# Redesigning a nanobody against a bacterial transporter

The target is a Transporter from Eubacteriales, possibly only one domain of it, and the binder is a nanobody. Residues are numbered straight along each chain, not by an antibody scheme.

Target sequence: MFNLFNQSRANRRPPSGPPPNFVPTKGQGKKMNLNAAPLGGNNPATMAVDPGAIFPCVNRFVYIWPTNGPGFWAFVTFVGRRSIAGWRFGRRGFRYFGMDLRNIEEFFCN

Starting nanobody: EVQLVESGGGVVQPGGSLRLSCVASRITLGDDWVAWYRQTPGNQRDWLATIETARRIEYADSVKGRFTVSRDNAKNTVYLQMNSLRPEDTALYYCRDDDYDYWGQGTLVTVSS

Predicted starting complex, target first:
Amino acid sequence: MFNLFNQSRANRRPPSGPPPNFVPTKGQGKKMNLNAAPLGGNNPATMAVDPGAIFPCVNRFVYIWPTNGPGFWAFVTFVGRRSIAGWRFGRRGFRYFGMDLRNIEEFFCN
Amino acid sequence: EVQLVESGGGVVQPGGSLRLSCVASRITLGDDWVAWYRQTPGNQRDWLATIETARRIEYADSVKGRFTVSRDNAKNTVYLQMNSLRPEDTALYYCRDDDYDYWGQGTLVTVSS
């Protein structure tokens, strides 16, 4: 609990305002790129997703189309090598979330 | 305690249709976000569709054009109309309210000749 409270100052509070009041059409965004990672020679490394495509969306609202789930607005606060984190917008407001980059089909950075 | 009960499953031939029902108890669905999932043995549950409002409905690519979600708030019910059914649609079907961590028993759909 204490460590969660101190892990990221920027991640402790949801955005103060709602996401954009529109929903982009699938195809208006960018697909996640599959890139060869620096290799040790194994197949999982050759299927690594390049976070560079979504990194410019940090601290912005992003519409995300997952590979298995409905599209949603999120406020992205962190982009790592394998995952993103931030605040997902739902019916009852924002909830903290994390998501593997491989589970992102397409995204639209606002 | 919240319960969502799925019904309407059964055996149907390829190309056939079924309508599944999701009835909630102890809560009013109202404008709740309700989603349909399906699961085959040994696999994770696959998302199929979500109804947020009567005018905001999203579908997985695998079922788009064949499945339709609707809501009847007078009956506290969400429906999944399944058309042009295929053998690969054979699964246990669940509905879920986005705000609750609850999975019912589901309703079985079998598509076979």

Every structure here is a computed model, and every outcome is a predicted shift in binding that nobody has measured.

## Step 1: D32S/R56K/E58V/D98T

The starting design is the current lead, and four of its residues change together. In CDR1, D32 lightly touches the target's R91 and R92. In CDR2, R56 rests against target V23, while E58 sits against P70 and hydrogen-bonds to the backbone of G71. In CDR3, D98 just reaches R95. What happens when all four are replaced?

The variant comes out behind in the prediction, and the lead stays as it was. The model no longer places the binder reliably, so there are no new contacts to read. Two acids near target arginines are gone, which may contribute, but the changes can't be separated.

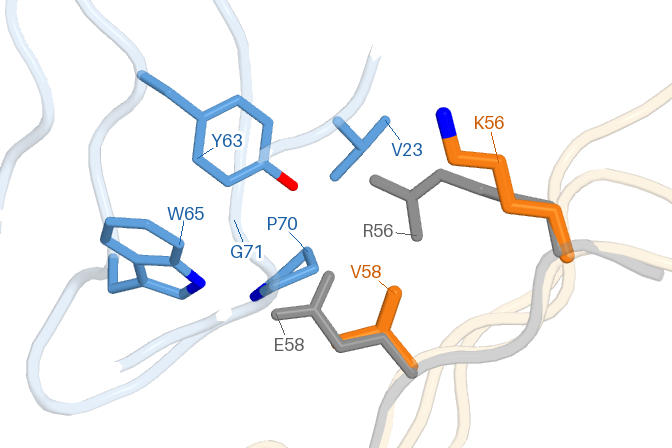
Close-up of E58V and R56K laid onto the earlier pose, with the old side chains gray, the new ones orange and target residues V23, Y63, W65, P70 and G71 blue. Here and below, any dashes link polar atoms that lie close in one sampled model; the description keeps to bonds found in a majority of the models.

## Step 2: D99Y

Now a single change in CDR3. D99 lies against target R92 and forms salt bridges with both R92 and R95. Tyrosine is larger and aromatic, but carries no charge.

D99Y comes out behind in the prediction, so D99 stays. No dependable placement is found for the variant. The likely reason is charge: tyrosine can't replace an acid's salt bridges to two arginines.

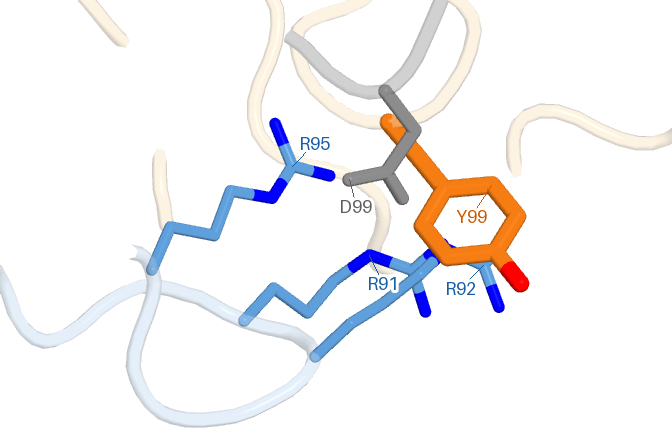
Close-up of D99Y laid onto the earlier pose, with target residues R91, R92 and R95.

## Step 3: D31Y

D31, in CDR1, makes only slight contact with target R91. Here too an acid gives way to tyrosine.

This time the prediction comes out level, and the lead is kept unchanged. Y31 touches R91 as lightly as D31 did. With so little contact before or after, the side chain here probably matters little.

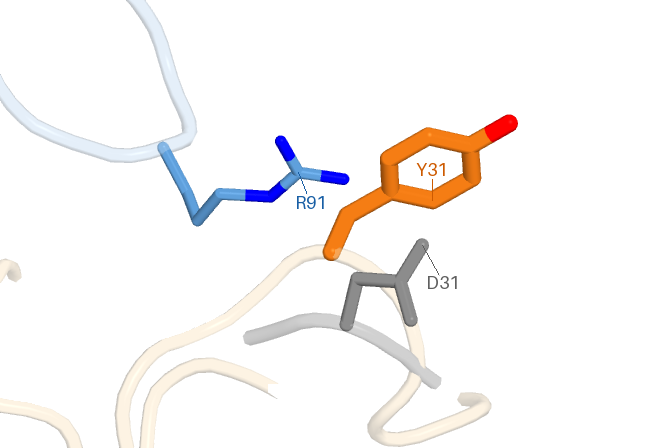
Close-up of D31Y, with the old binder laid onto the new pose and target residue R91.

## Step 4: T50L

T50, in CDR2, brushes against target P70. Leucine is larger and fully nonpolar.

The change comes out about level in the prediction, and T50 remains in the lead. Yet the model shows more contact: L50 sits firmly against P70, R56 gains a hydrogen bond to the backbone of G71, and the backbone of D99 gains one to R95. Leucine's extra bulk plausibly explains the fuller contact with proline, but the contacts don't explain why the prediction fails to move.

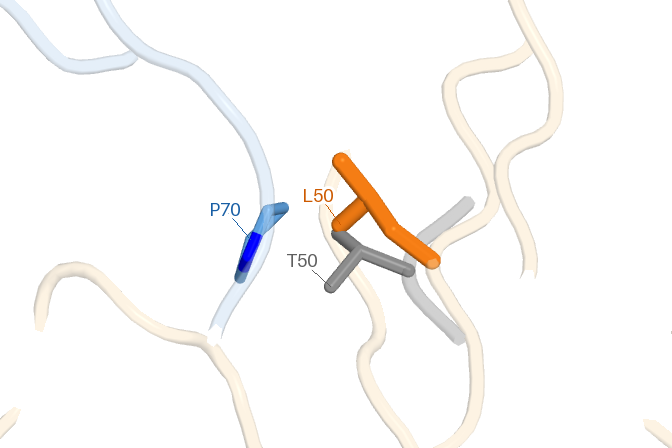
Close-up of T50L beside target residue P70.

## Step 5: D32Q/W33V/R56G/D99R

Four changes again, all made to the starting design. D32 lightly touches R91 and R92, W33 lies against G90 and R91, R56 covers V23, and D99 holds its salt bridges to R92 and R95.

The set comes out behind in the prediction and is dropped. The model has no placement worth trusting. D99R puts a positive charge where the target is already positive, so repulsion is a reasonable suspect, though the other three changes may share the blame.

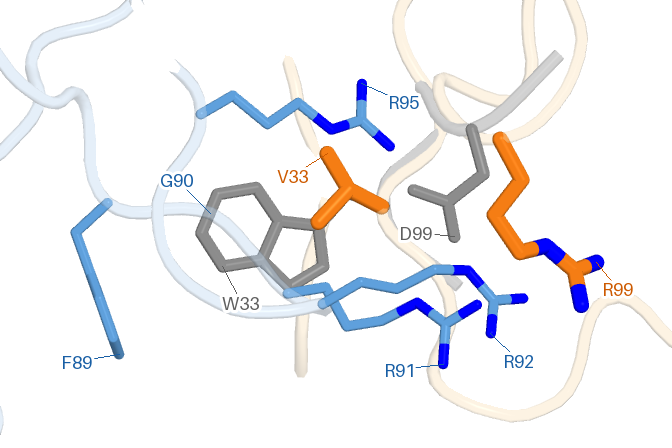
Close-up of D99R and W33V laid onto the earlier pose, with target residues F89, G90, R91, R92 and R95.

## Step 6: D98L

D98 has only a faint contact with target R95. Does swapping it alone for leucine make a difference?

It does: D98L comes out behind in the prediction, and D98 stays. The variant's position on the target can't be modelled with confidence. Losing a negative charge near an arginine is the simplest explanation, even though the original contact was slight.

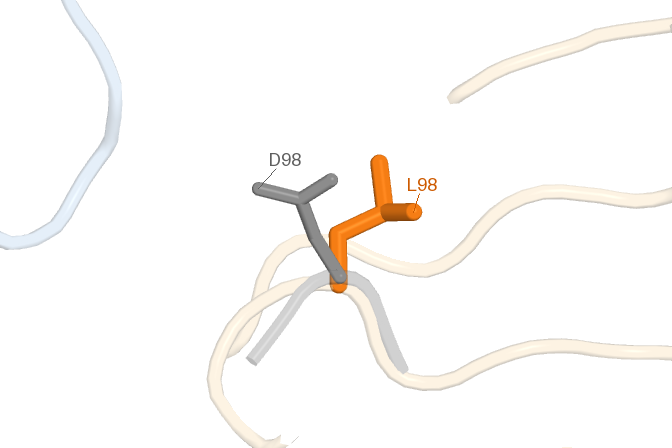
Close-up of D98L laid onto the earlier pose, with no target residue near enough to be drawn.

## Step 7: D32E/D98P/D99S/Y100F

One CDR1 change joins three in CDR3. D32 touches R91 and R92 lightly, D98 grazes R95, D99 bridges R92 and R95, and Y100 makes slight contact with R92.

The combination comes out behind in the prediction, leaving the lead intact. Its contacts can't be read, for want of a reliable pose. D32E keeps its acid, but D98P and D99S each remove one, so weaker attraction to the arginines may be part of the story.

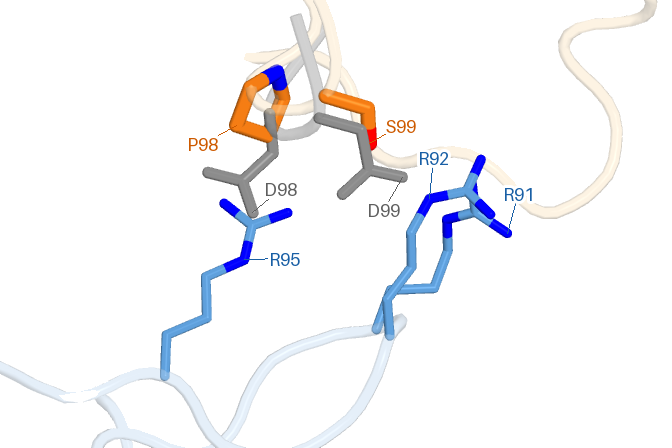
Close-up of D99S and D98P laid onto the earlier pose, with target residues R91, R92 and R95.

## Step 8: D31T/D32G/R56S/E58L

These changes are split between CDR1 and CDR2. D31 and D32 lightly touch the target's arginines, R56 rests on V23, and E58 meets P70 and hydrogen-bonds to the backbone of G71.

Together they come out behind in the prediction, and none is kept. Once more the modelled placement is too uncertain to interpret. Leucine at 58 can't form the side-chain hydrogen bond that glutamate made, a plausible loss among several.

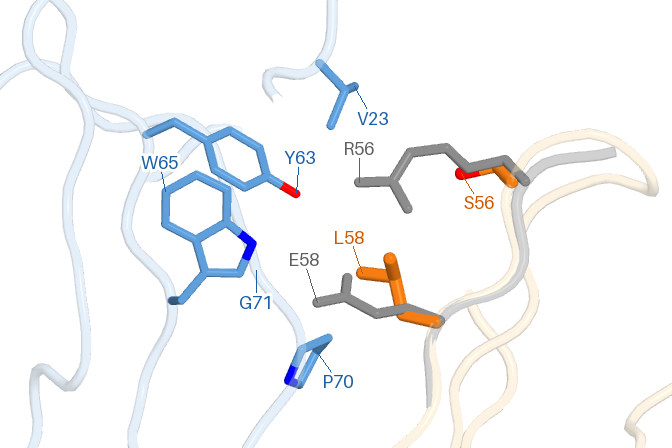
Close-up of E58L and R56S laid onto the earlier pose, with target residues V23, Y63, W65, P70 and G71.

## Step 9: D32K/T50V/E58Y/Y100F

D32 and Y100 each make light contact with target arginines, T50 brushes P70, and E58 has its contact with P70 and its hydrogen bond to G71.

This group, too, comes out behind in the prediction, and the lead holds. No new contact can be assigned with confidence. Lysine at 32 brings a positive charge close to R91 and R92, which would be expected to repel, but nothing here isolates it.

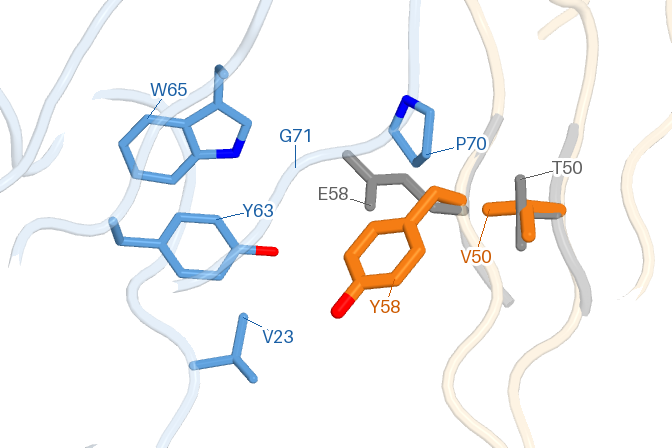
Close-up of E58Y and T50V laid onto the earlier pose, with target residues V23, Y63, W65, P70 and G71.

## Step 10: L29I/R56K/E58V/D98H

L29, in CDR1, has no steady contact with the target. The other three do: R56 with V23, E58 with P70 and G71, and D98 faintly with R95.

The four come out behind in the prediction and are set aside. The pose is again unreliable. E58V and D98H both remove an acid, a possible cause, while L29I can't be judged from this company.

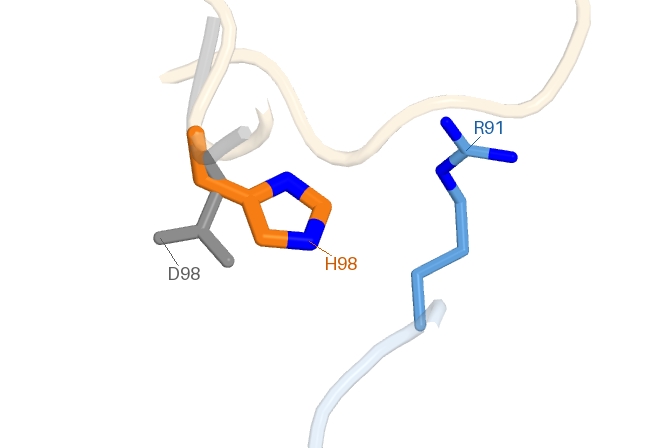
Close-up of D98H laid onto the earlier pose, with target residue R91.

## Step 11: E58V

Here E58V stands alone. The glutamate lies against P70, and its side chain hydrogen-bonds to the backbone of G71.

By itself the change comes out behind in the prediction, so E58 stays. The model can't settle the variant on the target. Valine is nonpolar and can't make that hydrogen bond, which is the likeliest loss.

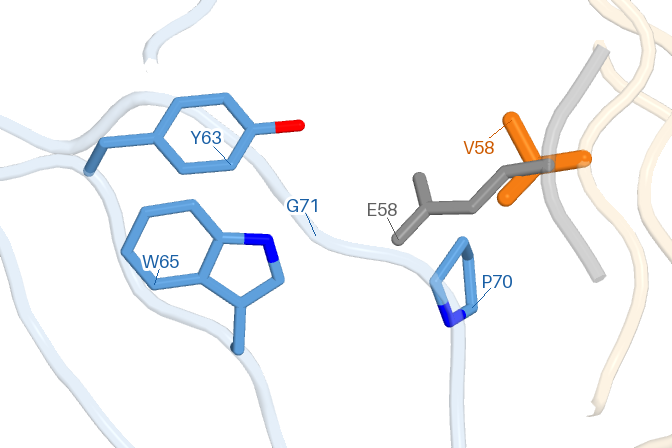
Close-up of E58V with target residues Y63, W65, P70 and G71.

## Step 12: D32Y/E58N/D98E/D99E

D32 lightly touches R91 and R92, E58 holds P70 and G71, D98 just reaches R95, and D99 bridges R92 and R95. Two of these changes merely lengthen an acid.

Even so, the set comes out behind in the prediction, and the lead is unchanged. No trustworthy pose emerges. Since D98E and D99E preserve charge, charge at those two positions is evidently not enough to rescue this combination; which change does the harm is unresolved.

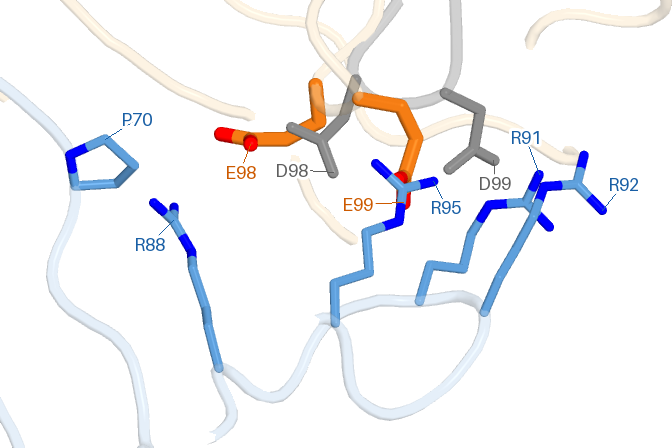
Close-up of D99E and D98E laid onto the earlier pose, with target residues P70, R88, R91, R92 and R95.

## Step 13: D32W

Position 32 is now changed alone. D32 makes only light contact with target R91 and R92, and tryptophan is far larger.

D32W comes out ahead in the prediction and becomes part of the current lead. W32 lies firmly against R91. A broad aromatic surface can pair well with arginine, and that probably outweighs the lost acid.

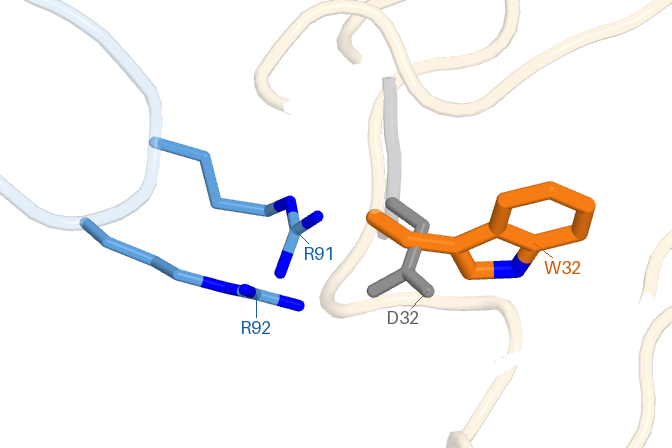
Close-up of D32W with target residues R91 and R92.

## Step 14: E52F

With W32 in place, attention moves to CDR2. E52 has no steady contact with the target.

E52F comes out ahead in the prediction, so F52 joins W32 in the current lead. The new side chain rests against target P70. An aromatic ring beside a proline is a favorable nonpolar pairing, which likely accounts for the gain.

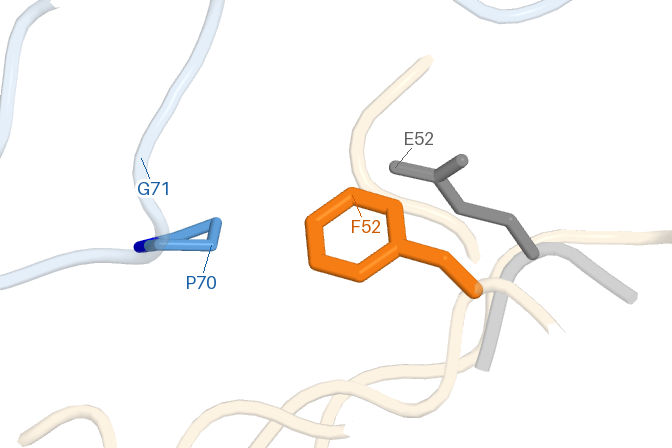
Close-up of E52F with target residues P70 and G71.

## Step 15: R56T

In the current lead, R56 covers target V23 and also hydrogen-bonds to Y63. Threonine is shorter and uncharged.

R56T comes out behind in the prediction, and R56 is retained. T56 still meets V23, but the hydrogen bond to Y63 is gone. Elsewhere W33 loses its contact with R91 and F52 loses P70, while Y100 gains R91. Threonine's shorter reach may be what costs the Y63 bond.

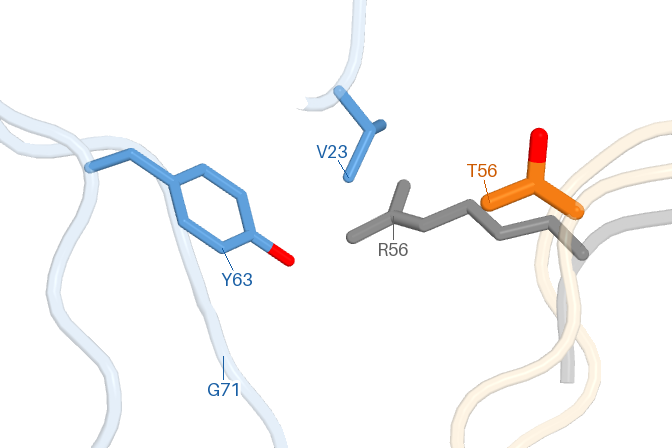
Close-up of R56T with target residues V23, Y63 and G71.

## Step 16: L29I/T53S/R55D/Y100D

Of these four residues, only Y100 touches the target, lying against R92. L29, T53 and R55 have no steady contact.

The set comes out far ahead in the prediction. All four changes join W32 and F52 in the current lead. Oddly, none of the new side chains makes a steady contact, and F52's firm contact with P70 and R56's bond to Y63 both disappear. The contacts don't explain the gain. R55D and Y100D make the binder more negative against an arginine-rich target, which may help, but no single change can be credited.

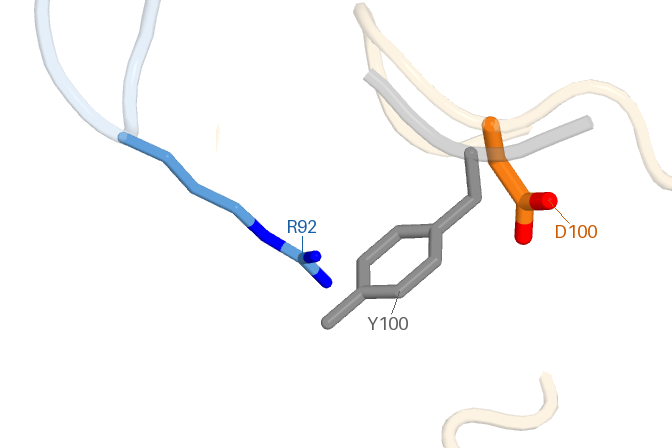
Close-up of Y100D with target residue R92.

## Step 17: D31Q/W33K/E58F/D99E

D31 lightly touches R91. W33 lies against F89, G90 and R91. E58 hydrogen-bonds to Y63 and to the backbone of G71, and D99 forms a salt bridge with R95.

The group comes out far behind in the prediction, and the lead stands. Its placement is too doubtful to yield contacts. W33K swaps an aromatic surface for a positive charge near R91, a likely problem but not an isolated one.

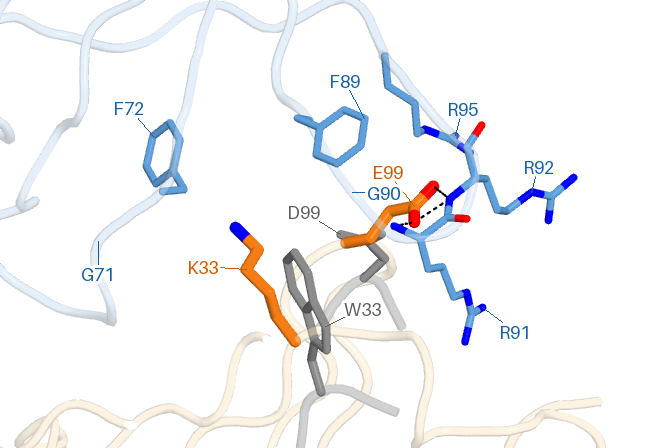
Close-up of D99E and W33K with target residues G71, F72, F89, G90, R91, R92 and R95.

## Step 18: R56K

R56 rests on target V23. Lysine is also long and positively charged, so how much could this matter?

A great deal, it seems: R56K comes out far behind in the prediction, and the arginine stays. Yet K56 still covers V23 and even gains a hydrogen bond to T25. The listed contacts don't explain the drop.

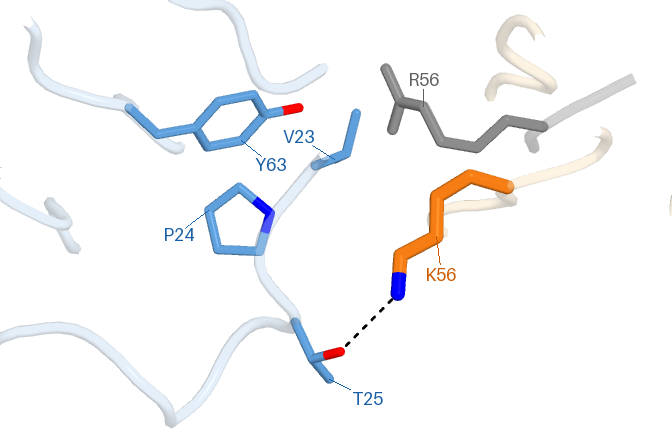
Close-up of R56K with target residues V23, P24, T25 and Y63.

## Step 19: F52V

F52 now makes only light contact with target P70 and G71. Valine stays nonpolar but is smaller and has no ring.

F52V comes out far behind in the prediction, so F52 is kept. V52 has no steady contact with the target. Lost size and aromaticity are the probable reason, though the drop looks large for so light a contact.

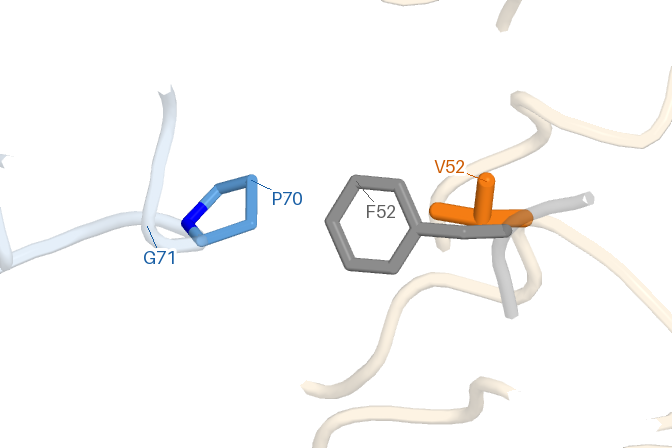
Close-up of F52V with target residues P70 and G71.

## The best design and what this target wants

The overall best is the lead set at step 16: the starting nanobody with L29I, D32W, E52F, T53S, R55D and Y100D. It is predicted to be far ahead of the start, though its modelled interface is only moderately certain.

Final nanobody: EVQLVESGGGVVQPGGSLRLSCVASRITIGDWWVAWYRQTPGNQRDWLATIFSADRIEYADSVKGRFTVSRDNAKNTVYLQMNSLRPEDTALYYCRDDDDDYWGQGTLVTVSS

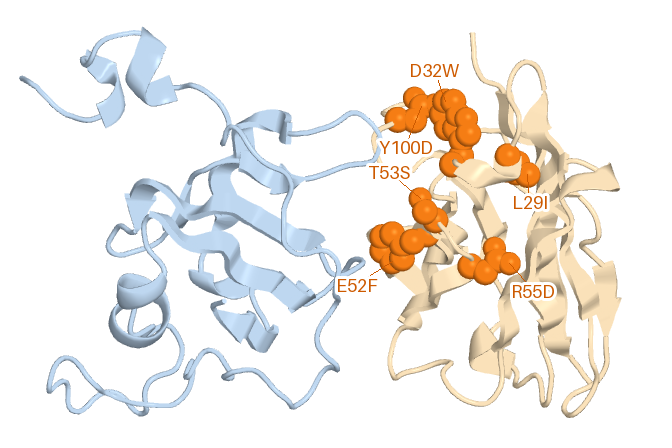
The whole final complex, with the target pale blue, the binder pale orange and the side chains that differ from the start as orange spheres.

The predictions favor aromatic side chains at 32 and 52, where W32 meets R91 and F52 lies near P70 and G71. W33 also belongs to this surface; it was replaced only within losing groups, so its own worth is inferred from its contacts.

They favor acids at 98 and 99, near the target's arginines. Leucine at 98 and tyrosine at 99 each fall behind alone, while glutamate at either position was tried only in company. Position 58 favors glutamate, whose side chain can hydrogen-bond to G71 and, in the final model, to Y63; valine alone fails there. Position 56 favors arginine specifically, since threonine and even lysine fall behind.

Positions 31 and 50 look more forgiving: D31Y and T50L each come out level. The value of D55 and D100 remains open, because they arrived together with I29 and S53.

What to avoid, on these predictions, is removing the acids at 58, 98 or 99, trimming F52, or treating lysine as a stand-in for R56. Adding positive charge beside the target's arginines also looks unwise, though it was tried only in mixed sets. And a longer list of contacts is no guarantee: T50L gained contacts without moving ahead, while the largest step forward lost some.